# Substitutions in a minibinder against 4-carboxymuconolactone decarboxylase

The target was 4-carboxymuconolactone decarboxylase from Gammaproteobacteria, and the sequence used may represent a single domain of the protein.

Target sequence: MQAWINEHGWGSTWQRDGLPRSTRSLVTIAMLVALKAPKELQGHIRGALNNGCTVSEIQEVLLHSSVYCGAPAAQEGFRAAQEVIDEWLKTR

The binder was a helical miniprotein of 89 residues.

Starting sequence: HESEEEVKRNFAEVQLEFQIMVLESIFAGKATDDDVELMFEYLEDEEATKALVSYARKNYTEEDLQEFANNASPLGKEIIEEFIEIYRQ

Computed backbone of the complex, before any changes:
Amino acid sequence: MQAWINEHGWGSTWQRDGLPRSTRSLVTIAMLVALKAPKELQGHIRGALNNGCTVSEIQEVLLHSSVYCGAPAAQEGFRAAQEVIDEWLKTR
Amino acid sequence: HESEEEVKRNFAEVQLEFQIMVLESIFAGKATDDDVELMFEYLEDEEATKALVSYARKNYTEEDLQEFANNASPLGKEIIEEFIEIYRQ
Repeated sequence: MQAWINEHGWGSTWQRDGLPRSTRSLVTIAMLVALKAPKELQGHIRGALNNGCTVSEIQEVLLHSSVYCGAPAAQEGFRAAQEVIDEWLKTR
Repeated sequence: HESEEEVKRNFAEVQLEFQIMVLESIFAGKATDDDVELMFEYLEDEEATKALVSYARKNYTEEDLQEFANNASPLGKEIIEEFIEIYRQ
């Protein structure tokens, strides 16, 4: 009983089939750039890589977000992403 | 699967696109003061400066840049005039 409750989690969209986890990760990254939340963004970039997103896809989302979020916010996201991606490349 | 060299090249290319978008926003008179401050930071980096000047030489004459400066806010004019001095070199 408890194991399958923990597996599904309350209100979690991450378990739904309507959008792949990798796509949900890219959407989340774009939203966190807009929210100017670079610490949360770093965690979700790690999550995106673990969900099968490529570094190129993440970079493209960050570039695209500058059009709507403004250059300073996107630049902060870019710097945060570069730090995480550099670290990920060294440990893989 | 992406190599470390490919990842670094992609970051450089995307960063340059970013810098160009900021430069174009300044020329168009659409940049915020924060965008202009970011451009001042970019122009402290020799490699970014060379790339931006190369881009501008391909797309604009000095007369175009002067017109952008003349139509800009005080802060926008300041950065464009600094850019023109580098462009002339």

The site lay on the target's helices, where the hydrophobic residues V55, L63, F78, I85 and L89 mingled with small alanines and the polar residues Q59, S66, Q75, R79 and Q82. The binder faced it with its first and second helices. All structures and binding effects described here were computed, and none was measured.

Each trial altered the best binder so far, called the incumbent, and was compared with it. Substitutions always refer to binder positions.

## Trial 1: V14T

The predicted effect of V14T, in the first helix, was positive. Valine had rested against target L63 and F78. Threonine, similar in shape but bearing a hydroxyl, kept the F78 contact and hydrogen-bonded to target Q59, which probably suited this partly polar spot. Elsewhere, binder K8 reached target L89, binder Q15 switched its hydrogen bond from target Q75 to Q82, and binder E2 lost its bonds to target S56. V14T was carried forward.

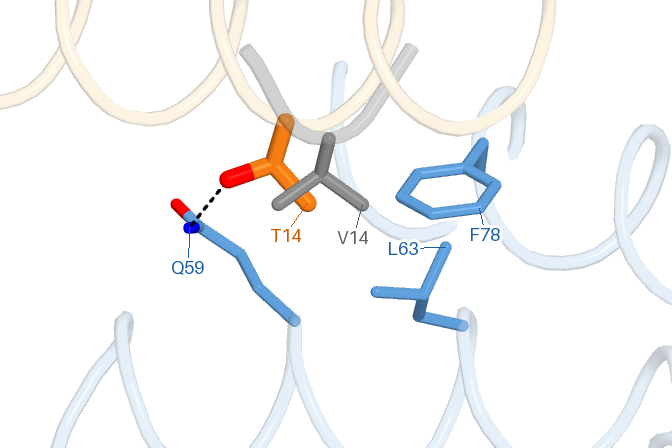
V14T is shown with the old side chain in gray, the new one in orange, and target Q59, L63 and F78 in blue. These views use one predicted model apiece and draw its polar contacts as dashes; the text follows the consensus of the predictions, so the two can differ.

## Trial 2: E4Q+E41G+Y42T

Together, E4Q+E41G+Y42T had a negative predicted effect and were discarded. In the first helix, Q4 stayed against target L89 and added a hydrogen bond to its backbone. In the second, G41 gave up the salt bridge to target R79, and T42 lost tyrosine's packing and hydrogen bond with target Q75. The second helix's losses plausibly outweighed the gain, although no substitution was tested alone.

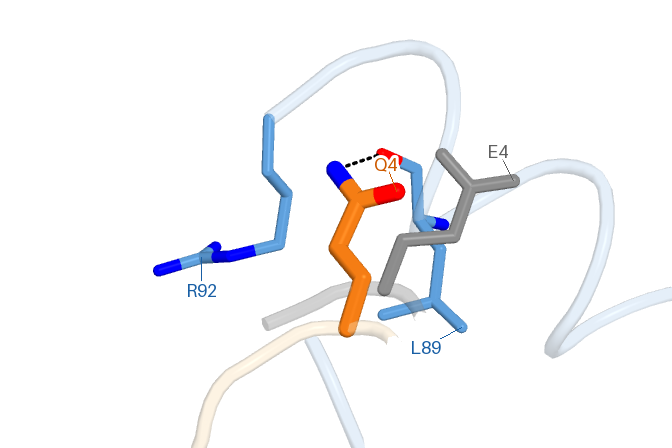
E4Q is shown beside target L89 and R92.

## Trial 3: R9K

R9K was predicted to be essentially neutral, and the incumbent stayed. Neither side chain at this first-helix position made a lasting contact with the target, and both were positively charged, so the interface had little reason to change.

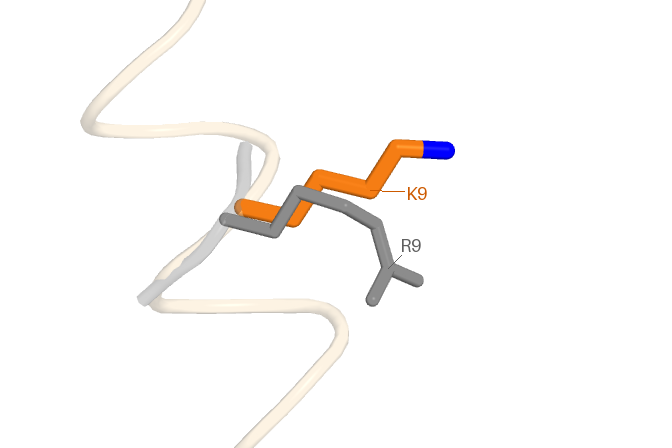
R9K is shown with no target residue near enough to draw.

## Trial 4: F11Y

For F11Y, in the first helix, the predicted effect was negative, so phenylalanine was kept. Its ring had nestled among target Q59, F78, A81, Q82 and I85. Tyrosine hydrogen-bonded to the backbone of F78 but no longer packed against that residue or A81, and binder T14 and Q15 lost their hydrogen bonds. Accommodating the hydroxyl apparently cost more than its new bond returned.

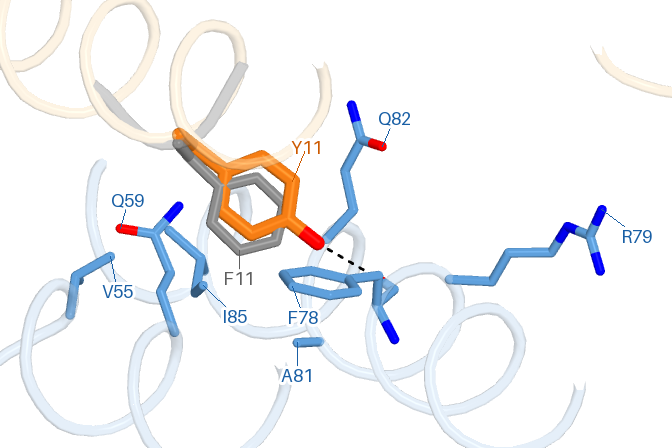
F11Y is shown among target residues including Q59, F78, A81, Q82 and I85.

## Trial 5: Q15N

Q15N had a strongly negative predicted effect and was rejected. From the first helix, glutamine had lain against target F78 and hydrogen-bonded to target Q82. Asparagine offers the same amide on a chain one methylene shorter, so it may have lacked the reach. The variant could not be placed reliably on the target, leaving that explanation tentative.

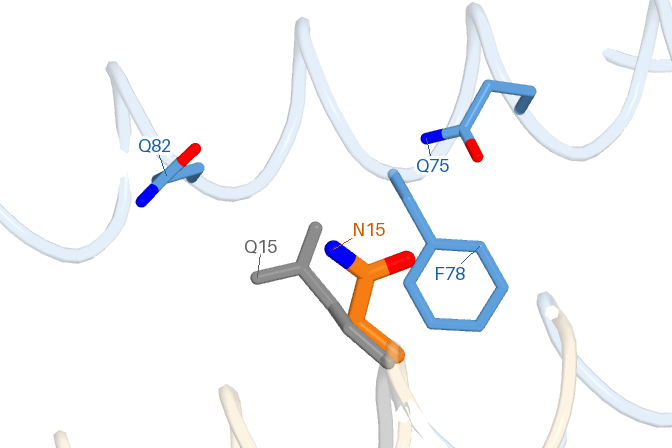
Q15N is shown with target Q75, F78 and Q82.

## Trial 6: F18W

The predicted effect of F18W, further along the first helix, was strongly negative, and the incumbent stood. Phenylalanine had fitted among target L63, S66, A71, A74, Q75 and F78. With tryptophan, no dependable model of the complex emerged. Its fused rings may have been too large for the pocket, but there were no new contacts to inspect.

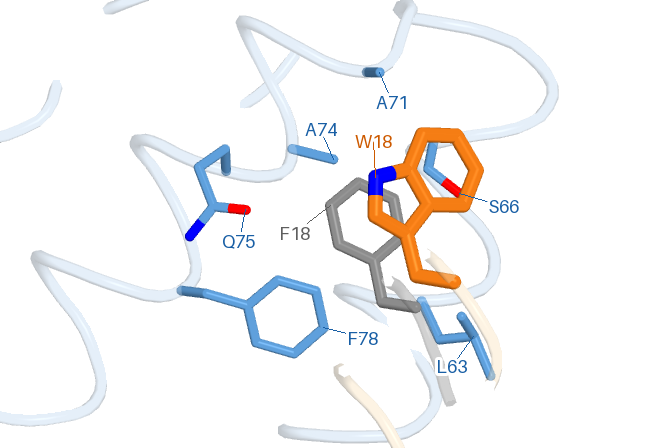
F18W is shown among target L63, S66, A71, A74, Q75 and F78.

## Trial 7: K8H

K8H, in the first helix, gave a negative predicted effect and was set aside. Histidine preserved lysine's contact with target L89 and added a hydrogen bond to target D86, but the bond between binder Q15 and target Q82 disappeared. A gain at the edge of the site may have come at the expense of its centre.

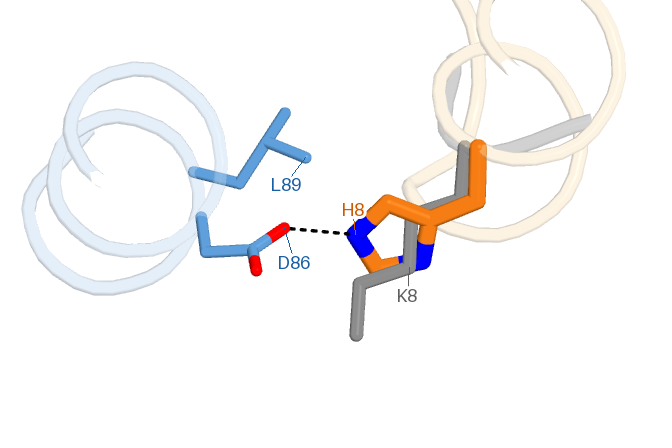
K8H is shown beside target D86 and L89.

## Trial 8: Q15R

With Q15R, the predicted effect was positive, and the variant became the incumbent. Like glutamine, arginine lay against target F78 and hydrogen-bonded to target Q82, consistent with a need for length and a polar tip. The backbone of binder N10 gained a bond to target Q59, while binder E2 lost a backbone bond to target R92 and binder F18 drew away from target L63. These mixed changes did not clearly explain the improvement.

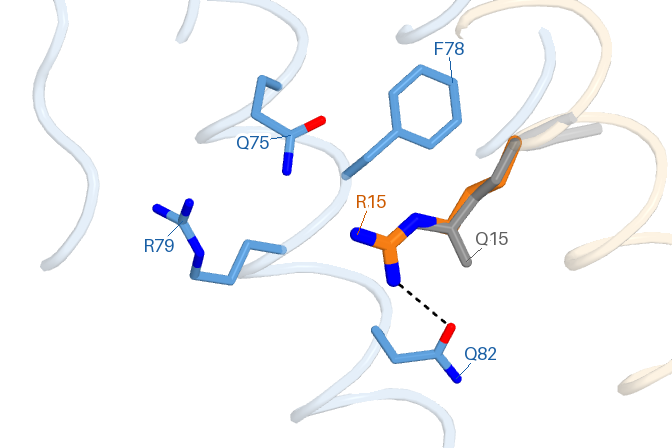
Q15R is shown with target Q75, F78, R79 and Q82.

## Trial 9: R15M+M21F+I79L

The combination R15M+M21F+I79L was negative in its predicted effect and was dropped. Methionine at 15 still covered target F78 but lost the hydrogen bond to target Q82. In the first helix, M21 had grazed target L63, S66 and V67, whereas F21 grazed only S66. Binder position 79, in the fifth helix, had no persistent contact in either form. The missing polar tip was a plausible cause, though not an isolated one.

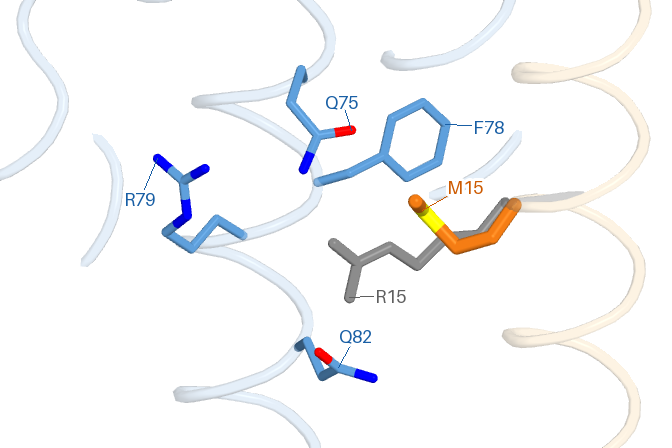
R15M is shown with target Q75, F78, R79 and Q82.

## Trial 10: E4A+R15Q+F18H

E4A+R15Q+F18H produced a positive predicted effect. Alanine at 4 only brushed target L89, where glutamate had packed, and the restored Q15 kept arginine's contacts with target F78 and Q82. Histidine at 18 occupied the phenylalanine pocket, reached target L63 and hydrogen-bonded to target S66. This trial alone could not apportion the credit. The new incumbent differed from the start by E4A+V14T+F18H.

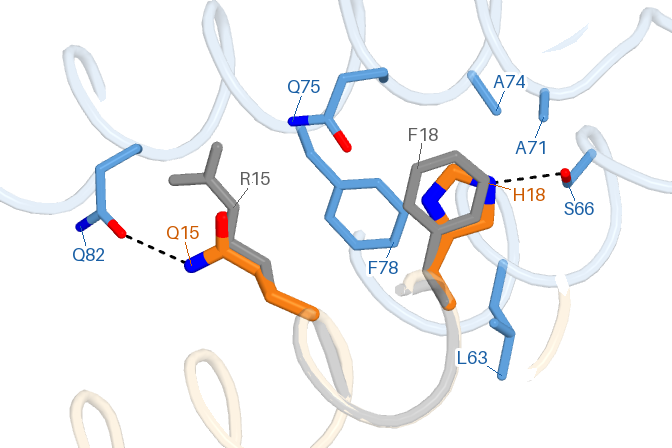
F18H and R15Q are shown with target L63, S66, A71, A74, Q75, F78 and Q82.

## Trial 11: D35P

The predicted effect of D35P, in the second helix, was negative, and aspartate remained. Its glancing contacts with target A71 and P72 vanished with proline. So faint a loss explained little, but proline lacks a backbone amide hydrogen and may have disturbed the helix.

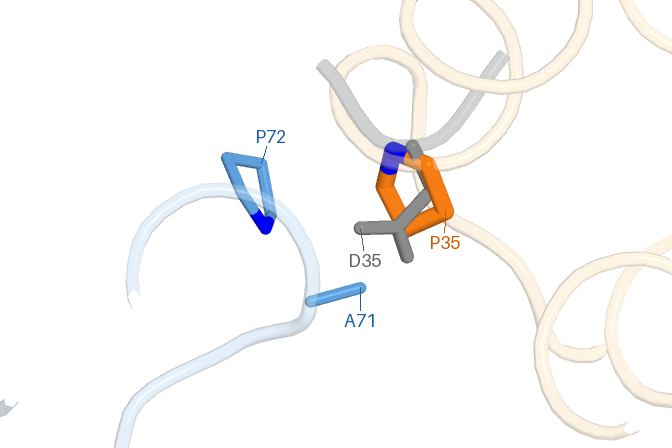
D35P is shown beside target A71 and P72.

## Trial 12: H18F

The reversion H18F had a negative predicted effect, so histidine stayed. Phenylalanine packed against the same target residues but could not hydrogen-bond to target S66. This comparison isolated position 18 and suggested that histidine's advantage came from a polar atom on a ring compact enough for the pocket.

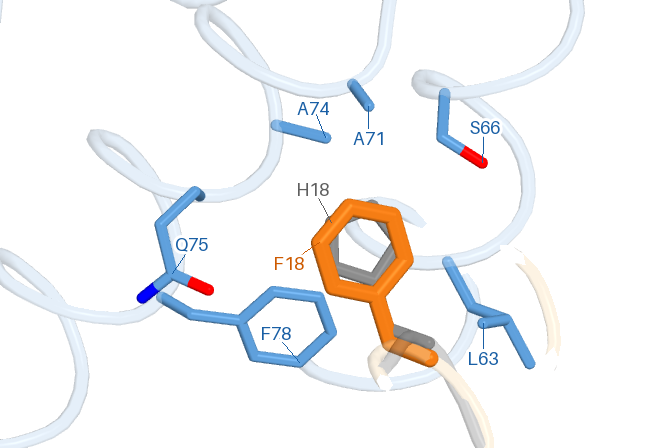
H18F is shown among target L63, S66, A71, A74, Q75 and F78.

## Trial 13: F11Y+D35S+Y42H

For F11Y+D35S+Y42H, the predicted effect was strongly negative, and none was retained. Y11 hydrogen-bonded to target Q82 but lost packing against target V55, F78, A81 and I85. S35 remained marginal, and H42 only skimmed target Q75, without tyrosine's hydrogen bond. Binder T14 and Q15 also lost their bonds. F11Y had been unfavorable alone and probably contributed, though its share was unknown.

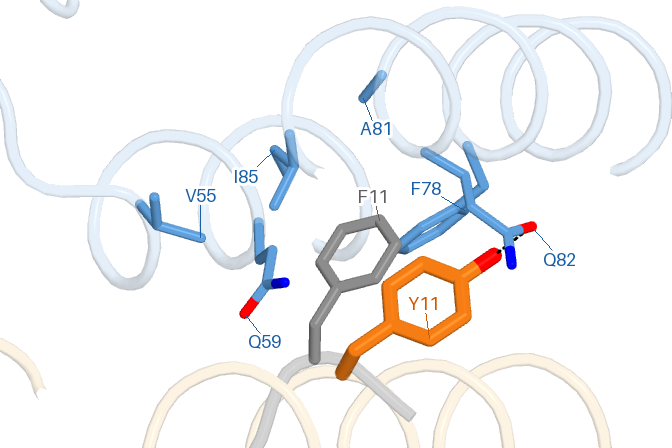
F11Y is shown among target V55, Q59, F78, A81, Q82 and I85.

## Trial 14: A4E+H18F+M21Q

A strongly negative predicted effect followed A4E+H18F+M21Q, leaving the incumbent in place. E4 regained packing against target L89, while F18 lost the hydrogen bond to target S66. Q21 bonded to that serine instead but surrendered methionine's packing against target L63, and binder T14 lost its bond to target Q59. Engaging the serine from another position apparently did not compensate in this combination.

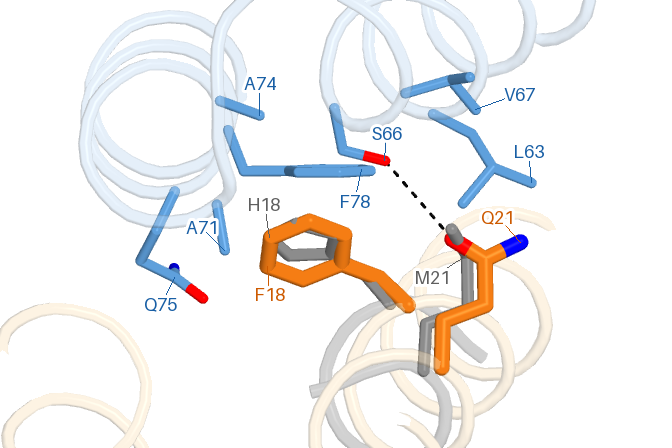
H18F and M21Q are shown with target residues including L63, S66, V67 and F78.

## Trial 15: E2T+Q15F+M21W

E2T+Q15F+M21W had a strongly negative predicted effect and was discarded. In a loop, T2 lost a faint contact with target S56. F15 lay against target Q75 and F78 but could not bond to Q82, and W21 met target S66, V67 and A71 instead of L63. The salt bridge from binder E41 to target R79 also broke. The added bulk may have shifted the binder, but no single substitution could be blamed.

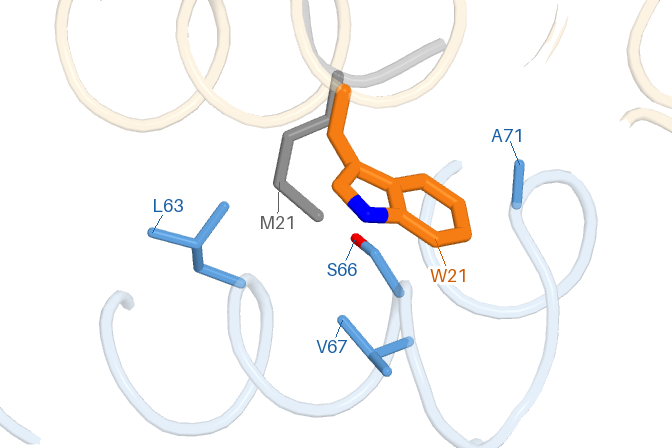
M21W is shown with target L63, S66, V67 and A71.

## Trial 16: F11L

The predicted effect of F11L was negative, and phenylalanine was retained. Leucine held on to target V55, Q59 and I85 but not F78, A81 or Q82, and binder T14 lost its hydrogen bond. Hydrophobicity alone seemed insufficient: leucine covered too little of the pocket, while tyrosine had brought a poorly tolerated hydroxyl.

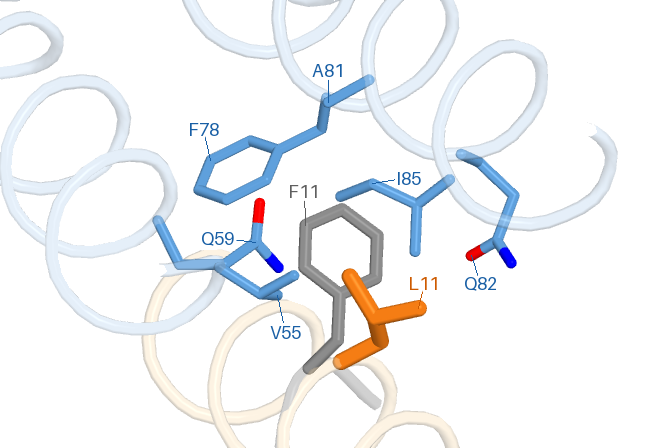
F11L is shown among target V55, Q59, F78, A81, Q82 and I85.

## Trial 17: T14L

T14L was strongly negative in its predicted effect and was rejected. Leucine still touched target Q59 but lost threonine's hydrogen bond to it, along with packing against target L63 and F78. Neighboring contacts rearranged, with binder Q15 bonding to target Q75 instead of Q82. Taken with valine, this suggested that the position favored both small size and a hydroxyl.

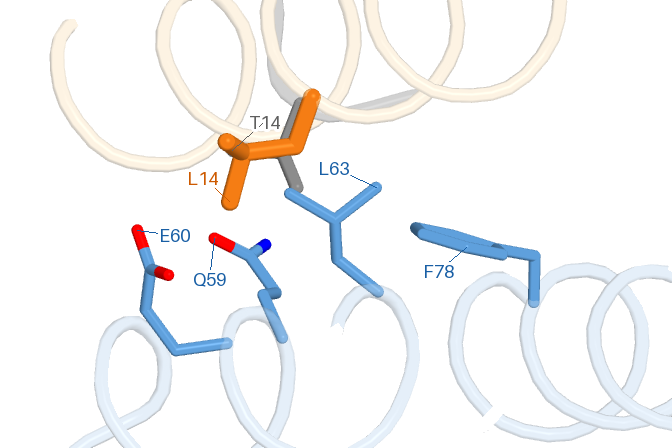
T14L is shown with target Q59, E60, L63 and F78.

## Trial 18: K8G

K8G gave a strongly negative predicted effect, and lysine stayed. Glycine scarcely reached target L89, against which lysine had rested, and binder T14 lost its bond to target Q59. Glycine also tends to destabilize helices. Either feature could explain a larger penalty than that of histidine, which had preserved the packing.

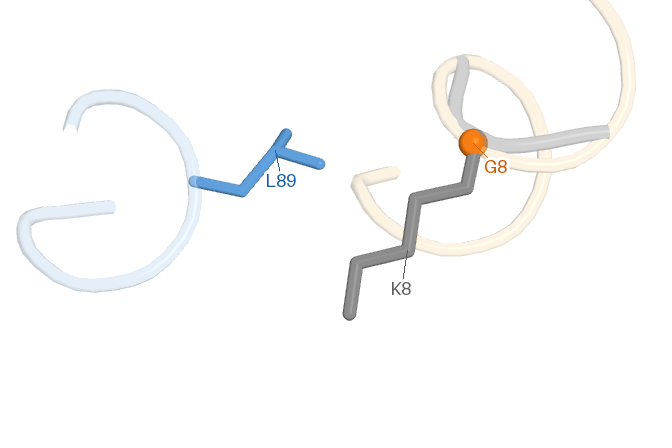
K8G is shown beside target L89.

## The final design

The best design overall came from trial 10 and carried E4A+V14T+F18H. Relative to the start, the combined predicted effect was strongly positive, and the interface was modelled with confidence.

Final sequence: HESAEEVKRNFAETQLEHQIMVLESIFAGKATDDDVELMFEYLEDEEATKALVSYARKNYTEEDLQEFANNASPLGKEIIEEFIEIYRQ

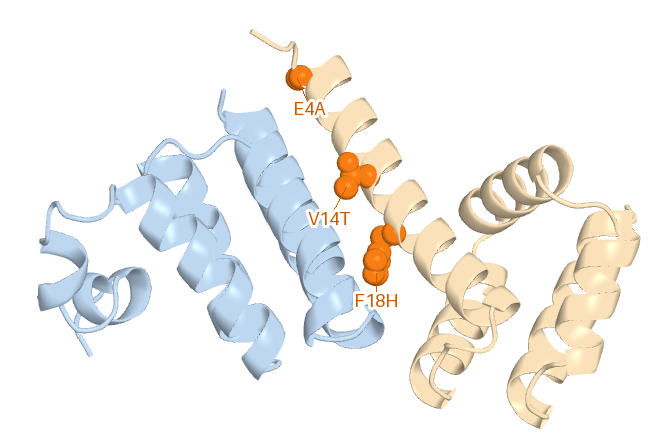
The whole final complex is shown with the target in pale blue, the binder in pale orange, and the side chains of E4A, V14T and F18H as orange spheres.

## What this target wants from a binder

The predictions favored a first helix that combined close packing with well-placed polar groups around target F78. Binder position 11 did best with phenylalanine, and position 14 with a small hydroxyl-bearing side chain bonding to target Q59. Position 15 called for a long side chain with a polar tip, glutamine or arginine, reaching target Q82. Position 18 favored histidine, a compact ring able to bond to target S66.

Around this core, binder V7 covered target V55 and L89, binder K8 also met L89, and binder M21 rested on target L63. On the second helix, L38 and Y42 engaged target Q75, while the acidic E41 paired with target R79.

The predictions argued against extra bulk at binder positions 14 and 18, a shortened side chain at 15, tyrosine or leucine at 11, glycine or histidine at 8, and proline at 35. Replacing binder M21, E41 or Y42 was also disfavored, although only in combinations. A new hydrogen bond was generally a poor trade when it displaced the packing or bonds already present at the core.